# Side-chain swaps in an antibody Fv modelled against PCSK9

The target was the inhibitor I9 domain of proprotein convertase subtilisin/kexin type 9 (PCSK9) from Pan paniscus.

Target sequence: TYVVVLKEETHLSQSERTARRLQAQAAHRGYLTKILHVFHGLLPGFLVKMSGDLLELALKLPHVDYIEEDSSV

Starting Fv, with heavy (HC) and light (LC) chains each numbered sequentially: VH: EVQLVQSGAEVKKPGSSVKVSCKASGGTSNRYAYSWVRQAPGQGLEWMGVIDLIDGNTNYAQKFQGRVTITADESTSTAYMELSSLRSEDTAVYYCARGLVIMPVLESWGQGTLVTVSS VL: NFMLTQPHSVSESPGKTVTISCTRSSGDVIIFLVQWYQQRPGSAPTTVIYEGNNRFSGVPDRFSGSIDSSSNSASLTISGLKTEDEADYYCQSEDDDGKIDVFGGGTKLTVL

Co-folded model of the target and the binder:
């Protein structure tokens, strides 16, 4: 599970579109993804369950600042 | 299944403004975005701008920045596009189109509104 | 910003297959996925393909979309051509910020 953090100025609608983009692009590569939450507070971004194989793709998405692994097990 | 119904054709003088309406027959919600796309006679589609109803944000093509204003009234399920300082080159069919904010696709299109700018 | 380049026209006989290309000048076509629209003369556009290869509701399966990363292009392929497929076809995609949409110049399909 990963936290995809977007740039500070990113609007909520842009966060939701970026999450959808990741899912669409992952599906093209035969990967499953699940968007668990889209943040609409102080830190724009979303929480996604996906393979680590998708990290390079996710980093190319618009507005992405950084990605952290959420290892809460 | 949604029908976008636009206001009727208009004839305008250079230098004036036009405001075109686009009513969603099935209603609207904050999940939708409304885009405006024009087509000059014999030409292709030209994207003008969008209003995003999740947060009310607008984005305009650079060519129209400063001349176009896109608004929406959720209570009447109607989006509007106003273009000012009209020139003969602005003669075109103006389409509204709607999609979900989260999707890049323009799922539904209005019938188009012909705006003719002539002296 | 960026451009989407389409051939001006394509033609093919009924029953055959045609492919219409859409090349993106900058930004990856695999990231900024392409939509396709059909416009018959005198009519508003209608949606054919979204997000590269998904058919819109009601679109026959002889319409398909594909992506070629090496040429940074998307393609619309129509198999089993019918005379009713004669129309203008436009590709569309978003800019790098996802704020602005751009259409290709359009392709006139003639079915001879």

All structures and binding outcomes here were computed, not measured.

## Variant 1

Checked HC V101→E, HC P104→M and LC E94→Y in silico; the set looked like a downgrade from the starting design. LC E94 had formed salt bridges with target R17 and R21. HC V101 had rested on target S13 and shared a backbone hydrogen bond with R17, which HC P104 only grazed. The variant could not be placed reliably. Removing an acid from two arginines was a plausible cost, but no swap was isolated, and none was kept.

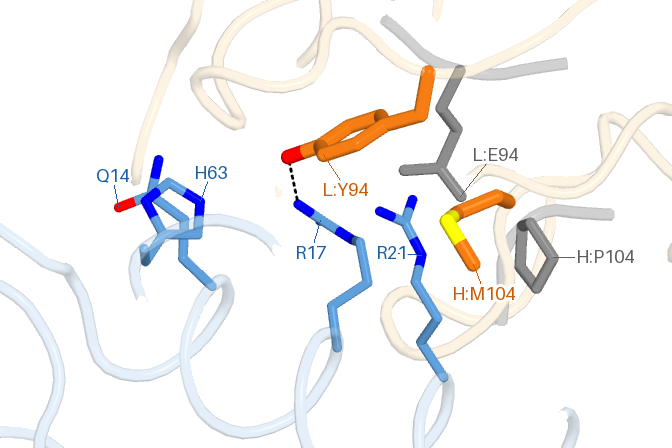
LC E94→Y and HC P104→M near target Q14, R17, R21 and H63, with old side chains gray, new ones orange and target residues blue. Each close-up shows one of several predicted models, with close polar atoms joined by dashes; the text counts only contacts that most of the models share.

## Variant 2

When introduced into the starting design, HC I102→K, HC M103→N and LC G98→Y had little effect on predicted binding. Originally, HC I102 lay against target E16, HC M103 lay against target R20, and LC G98 skimmed target R17. No dependable structure emerged, so contacts could not explain the tie. The starting design stayed.

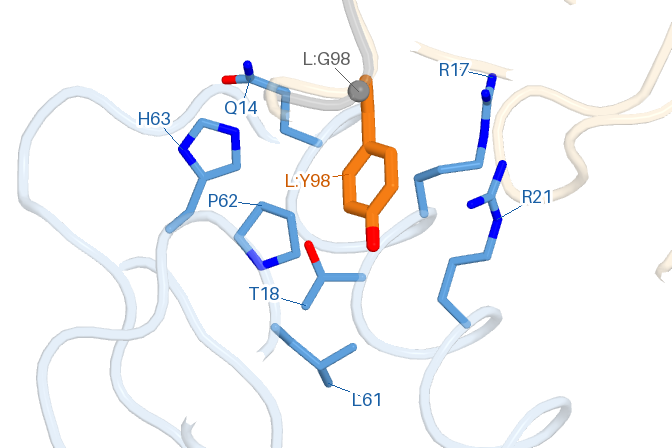
LC G98→Y near target Q14, R17, R21 and H63.

## Variant 3

With HC D52→Y and HC I102→S in place, predicted binding was far stronger than for the starting design. In CDR-H2, the aspartate had hydrogen-bonded to target S13; the tyrosine lay against both S13 and R17 and hydrogen-bonded to R17. In CDR-H3, the serine preserved the contact with target E16. HC D55 gained hydrogen bonds to the backbone of target L12 and S13, and HC N57 gained one to S13.

An aromatic ring with a polar tip suits an arginine, which may have helped, though the two swaps were not separated. Both were carried forward.

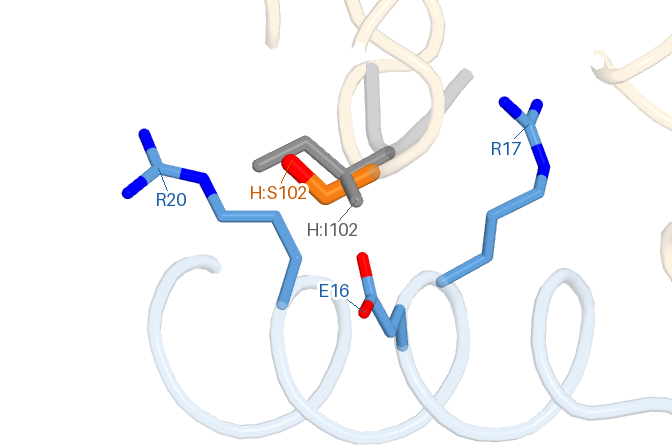
HC I102→S near target E16, R17 and R20.

## Variant 4

The swaps examined next were HC S102→T, LC I31→L and LC N53→D: predicted binding held level with the best design so far. The threonine reached target R20 as well as E16. The leucine retained a backbone hydrogen bond to target Q25 but lost the isoleucine's packing against Q25 and K60. Target H28 slipped away from LC positions 33, 51 and 53. Gains and losses may have cancelled, and the swaps were dropped.

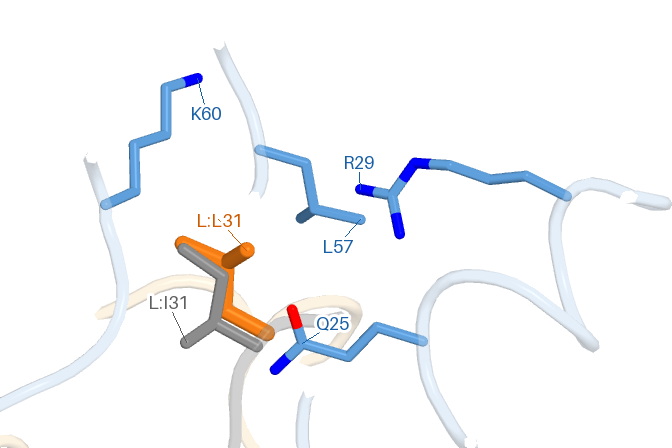
LC I31→L near target Q25, R29, L57 and K60.

## Variant 5

Checked HC N57→H and HC P104→N in silico; the pair looked like a wash. The histidine stayed against target H11 and hydrogen-bonded to it, replacing the earlier bond to S13. HC N104 gained a hydrogen bond to target R17, while HC Y52 lost its own. Polar contacts seemed to have been traded rather than added, and neither swap was kept.

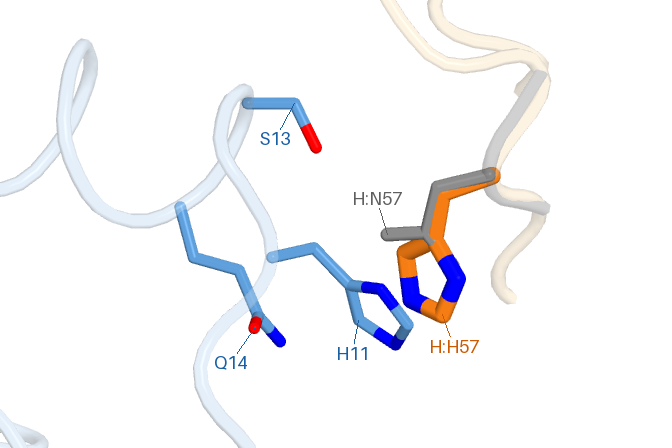
HC N57→H near target H11, S13 and Q14.

## Variant 6

When introduced alone, LC I30→E left predicted binding about the same. This CDR-L1 position exchanged packing against target H28 for a salt bridge with R29, while HC N57 lost its hydrogen bond to target S13. Charged groups must shed water to pair, which may have offset the new attraction. The isoleucine stayed.

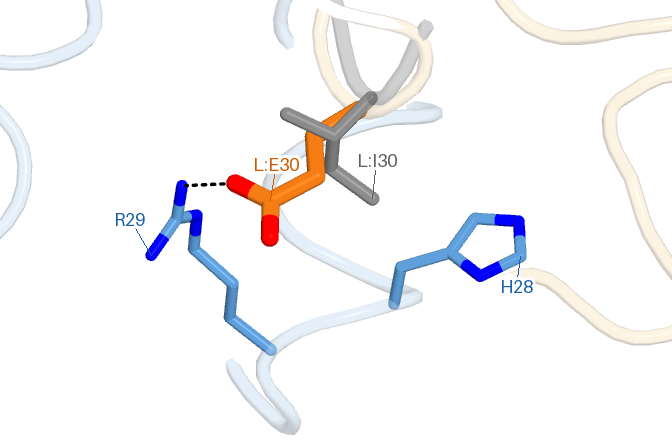
LC I30→E near target H28 and R29.

## Variant 7

With LC I30→W and LC D97→M in place, modelled binding matched the best design so far. The tryptophan leaned on target H28, as the isoleucine had. In CDR-L3, the methionine replaced a backbone hydrogen bond to target H63 with packing against P62 and H63. Extra nonpolar bulk apparently offered no net benefit, and the pair was set aside.

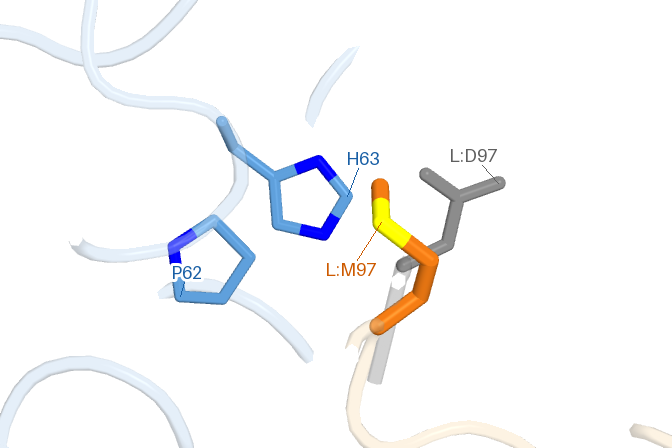
LC D97→M near target P62 and H63.

## Variant 8

For LC I31→Y with LC E51→M, the prediction was that binding worsened. The tyrosine kept the contacts with target Q25, touched L57 instead of K60 and hydrogen-bonded to R29. In CDR-L2, the methionine lay against target R20 and A24, but the glutamate's salt bridge to R20 and backbone hydrogen bond to H28 were gone. Losing that charge pair could have outweighed anything the tyrosine added. Both swaps were discarded.

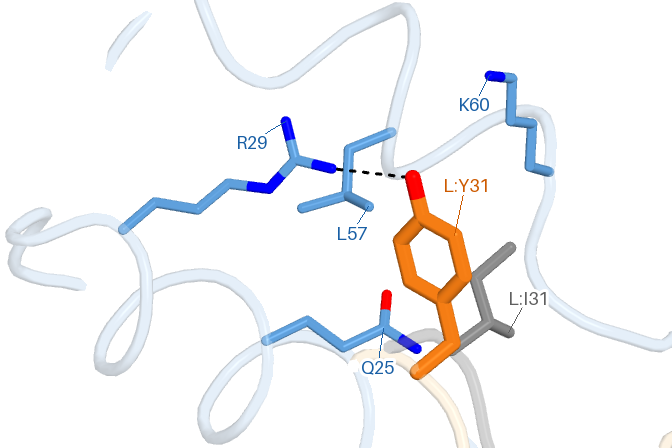
LC I31→Y near target Q25, R29, L57 and K60.

## Variant 9

Checked HC Y52→H and HC D55→Y in silico; they came out about even with the best design so far. The histidine touched target S13 but no longer R17. HC Y55 gave up the aspartate's hydrogen bonds to target L12 and S13, spread across H11, L12, S13, E16 and H40, and hydrogen-bonded to E16. Neighbouring HC I54 lost its packing on target L12 and S13. The broad new contact may only have repaid these losses, and neither swap was adopted.

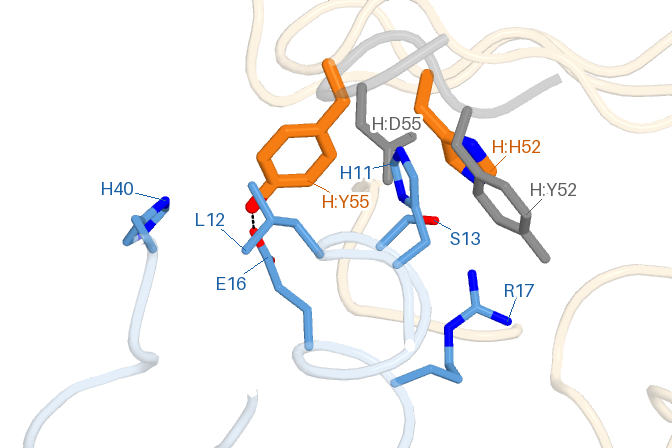
HC D55→Y and HC Y52→H near target H11, L12, S13, E16, R17 and H40.

## Variant 10

When introduced together, HC D55→G, HC V101→H and LC I31→S severely impaired predicted binding. The replaced residues had held both ends of one target helix: HC D55 at L12 and S13, HC V101 at S13 and R17, and LC I31 at Q25. Disturbing both ends may have been too much, but the model settled on no trustworthy arrangement to show why. The set was dropped.

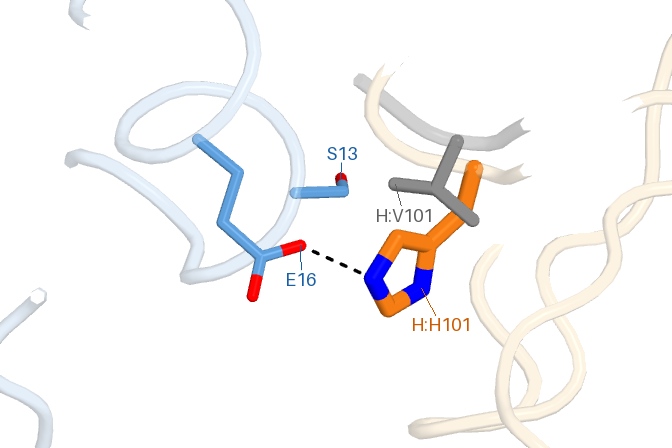
HC V101→H near target S13 and E16.

## Variant 11

With HC N57→Y in place, computed binding was about the same as for the best design so far. The ring stayed on target H11 and reached Q14, but gave up the asparagine's hydrogen bond to S13. Wider packing seemed a roughly even exchange for that bond, and the swap was not kept.

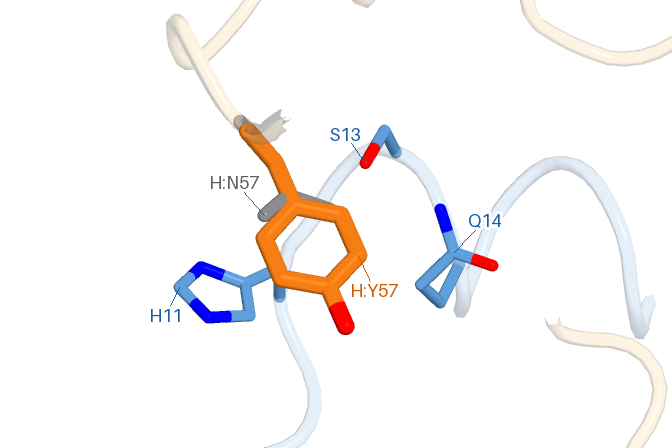
HC N57→Y near target H11, S13 and Q14.

## Variant 12

The swap examined here was LC I31→D: predicted binding improved. The isoleucine had rested against target Q25 and K60. The aspartate gave up that packing, kept the backbone hydrogen bond to Q25 and formed a salt bridge with target R29. LC F32, E94 and D95 also gained contacts with target R21.

Those same R21 contacts had appeared in variant 8, which fared worse, so the charge pair was the likelier cause. An acid appeared to suit this basic end of the helix, and it was carried forward.

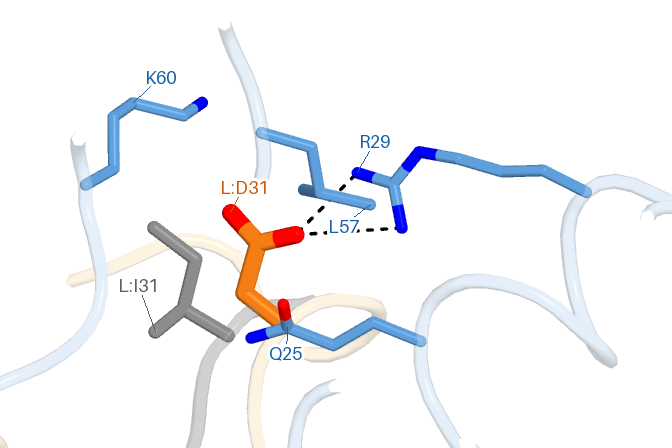
LC I31→D near target Q25, R29, L57 and K60.

## Variant 13

Checked LC I30→T in silico; it looked like a downgrade. The threonine traded packing against target H28 for two hydrogen bonds with R29, one involving backbone. Farther off, HC D55 lost its packing on target S13, and HC V101 its backbone bond to target R17. Leaving H28 had been tolerated in variant 6, so these distant losses may have mattered more. The isoleucine stayed.

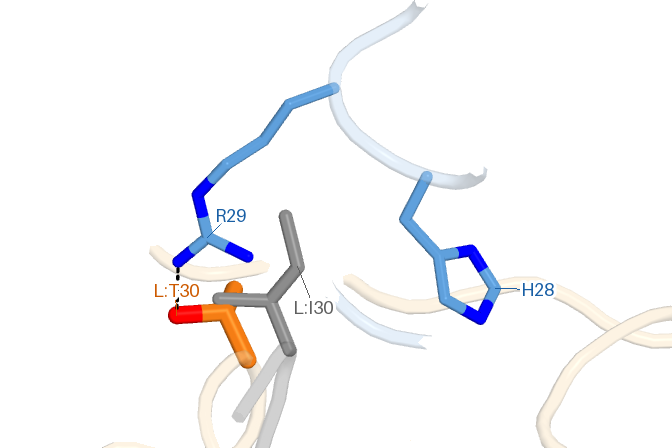
LC I30→T near target H28 and R29.

## Variant 14

When introduced alone, LC E51→Q impaired predicted binding. The backbone hydrogen bond to target H28 survived, but the salt bridge to R20 disappeared, and new packing on H28 by LC L33 and N53 did not compensate. Glutamine has nearly the shape of glutamate without the charge, so the result pointed to charge as the useful feature, in line with variant 8. The glutamate was retained.

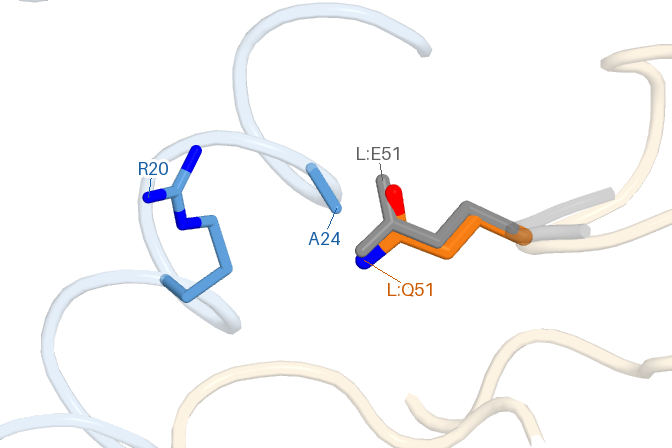
LC E51→Q near target R20 and A24.

## Variant 15

With HC S102→G and LC D31→I in place, predicted binding was far weaker than for the best design so far. Restoring the isoleucine removed the salt bridge to target R29. The glycine only brushed target E16, and R17 lost contacts with HC Y52, V101 and M103. Undoing variant 12 probably explained part of the drop, and a more flexible CDR-H3 may have added to it. Both swaps were rejected.

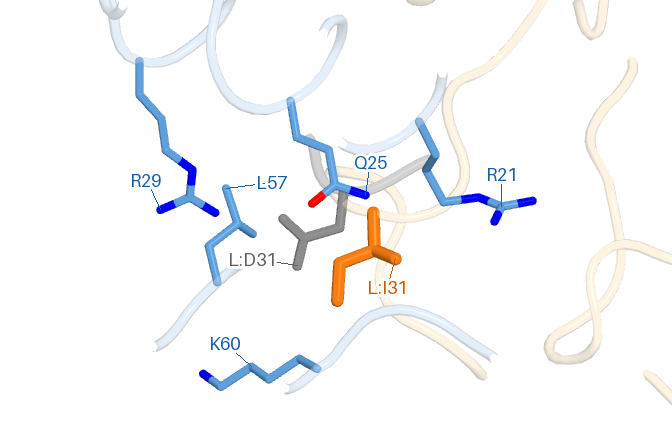
LC D31→I near target R21, Q25, R29, L57 and K60.

## Variant 16

For HC N57→Y, HC M103→N and LC I30→E together, computed binding worsened. The tyrosine again covered target H11 and Q14. HC N103 kept the backbone bond to target R17 but lost the methionine's packing against R20. LC E30 left target H28 and hardly reached R29, which LC D31 had already engaged in the parent design. Target R21 lost three CDR-L3 partners. Each swap had appeared in an earlier tie, so the cost seemed to depend on context. None was kept.

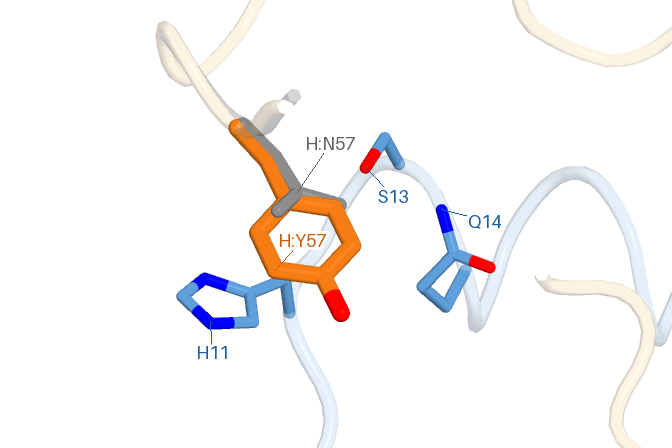
HC N57→Y near target H11, S13 and Q14.

## Variant 17

Checked HC D55→A, LC I30→N and LC D31→A in silico; the set looked like a large downgrade. The Fv docked differently. HC A55 met target G30 instead of L12 and S13, LC N30 found no lasting partner, and LC A31 made a backbone hydrogen bond to target R21 instead of holding Q25 and R29. Removing an acid at each end of the helix plausibly unseated the binder. The set was discarded.

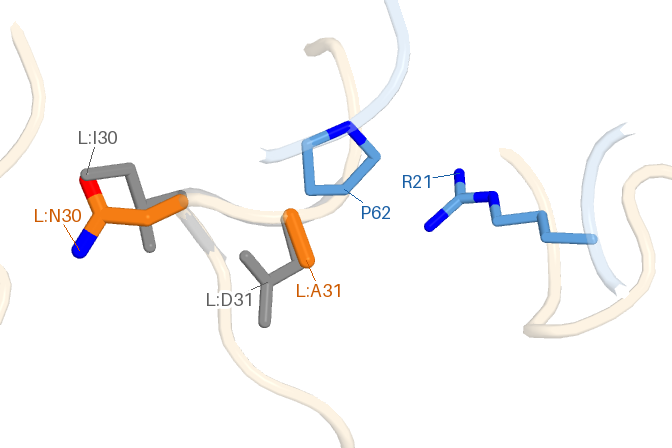
LC D31→A and LC I30→N near target R21 and P62, with the old binder laid onto the new pose.

## Variant 18

When introduced together, HC N57→L, HC M103→L and LC F32→N slightly improved predicted binding. HC L57 covered target H11 and Q14 at the expense of the bond to S13. HC L103 preserved the methionine's contacts with target R17 and R20. LC N32 hydrogen-bonded to target R21, where the phenylalanine had only packed.

Elsewhere, the light chain gained packing on target A24 and H28 but lost CDR-L3 contacts with R21 and H63. An amide oxygen is a reasonable partner for arginine, though the small gain could not be assigned to one swap. All three were carried forward.

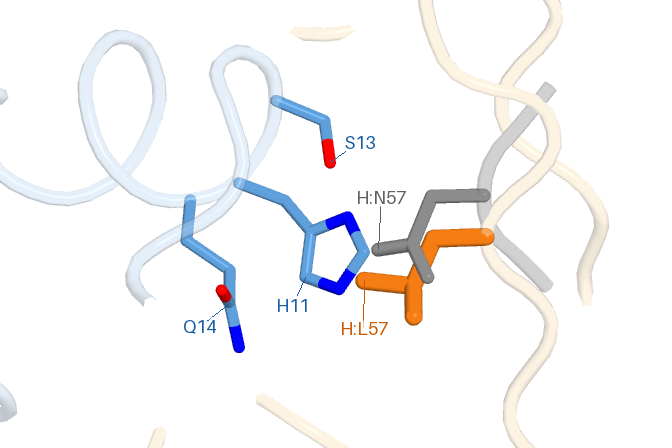
HC N57→L near target H11, S13 and Q14.

## Variant 19

With HC Y52→W and LC I30→W in place, modelled binding was weaker than for the best design so far. HC W52 still lay against target S13 and R17 but lacked the tyrosine's hydrogen bond. LC W30 rested on target H28 rather than R29, and LC D31 lost its salt bridge to R29. Variants 5 and 9 had tolerated losing the tyrosine's bond, making the broken bridge the stronger suspect. Neither swap was kept.

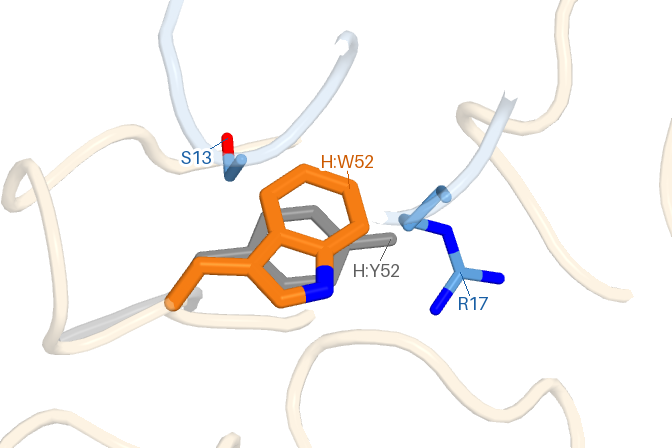
HC Y52→W near target S13 and R17.

## Final design

Variant 18 was the best overall, with a confidently modelled interface and far better predicted binding than the start. It carried HC D52→Y, N57→L, I102→S and M103→L, plus LC I31→D and F32→N.

Final sequence: VH: EVQLVQSGAEVKKPGSSVKVSCKASGGTSNRYAYSWVRQAPGQGLEWMGVIYLIDGLTNYAQKFQGRVTITADESTSTAYMELSSLRSEDTAVYYCARGLVSLPVLESWGQGTLVTVSS VL: NFMLTQPHSVSESPGKTVTISCTRSSGDVIDNLVQWYQQRPGSAPTTVIYEGNNRFSGVPDRFSGSIDSSSNSASLTISGLKTEDEADYYCQSEDDDGKIDVFGGGTKLTVL

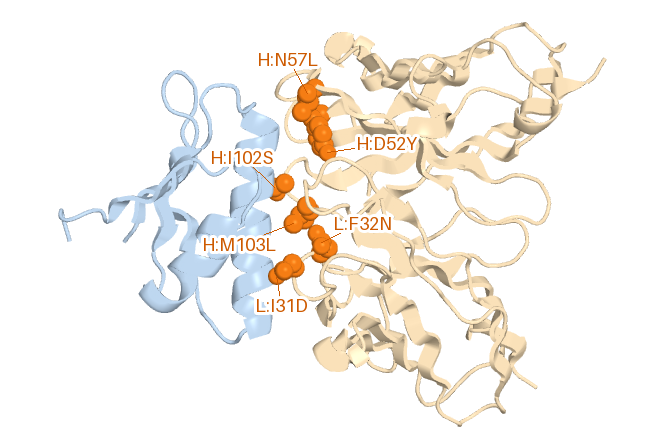
The final complex, with the target pale blue, the binder pale orange and side chains that differ from the start as orange spheres.

## What this target wants from a binder

The predictions favored acids facing the target's arginine-rich helix. Single swaps supported aspartate at LC 31, opposite target R29, and glutamate at LC 51, opposite target R20. LC E94 bridged target R17 and R21, although it was changed only alongside other residues. Placement mattered, since a bridge to target R29 from LC 30 brought no gain.

Toward the start of the helix, the favored combination was tyrosine at HC 52, against target S13 and R17, with a small polar serine at HC 102, against target E16. HC D55 hydrogen-bonded to target S13, and HC R31 paired with target E16. Aliphatic side chains at HC 54, 57, 101 and 103 and at LC 30 and 33 supplied packing, while LC N32 offered an amide to target R21.

The predictions argued against neutralizing LC 31 or LC 51, placing threonine at LC 30, or stripping contacts from both ends of the helix at once. Sets containing glycine at HC 55 or HC 102 fared very poorly, and tryptophan at HC 52 or LC 30 brought no predicted benefit in the combinations tried.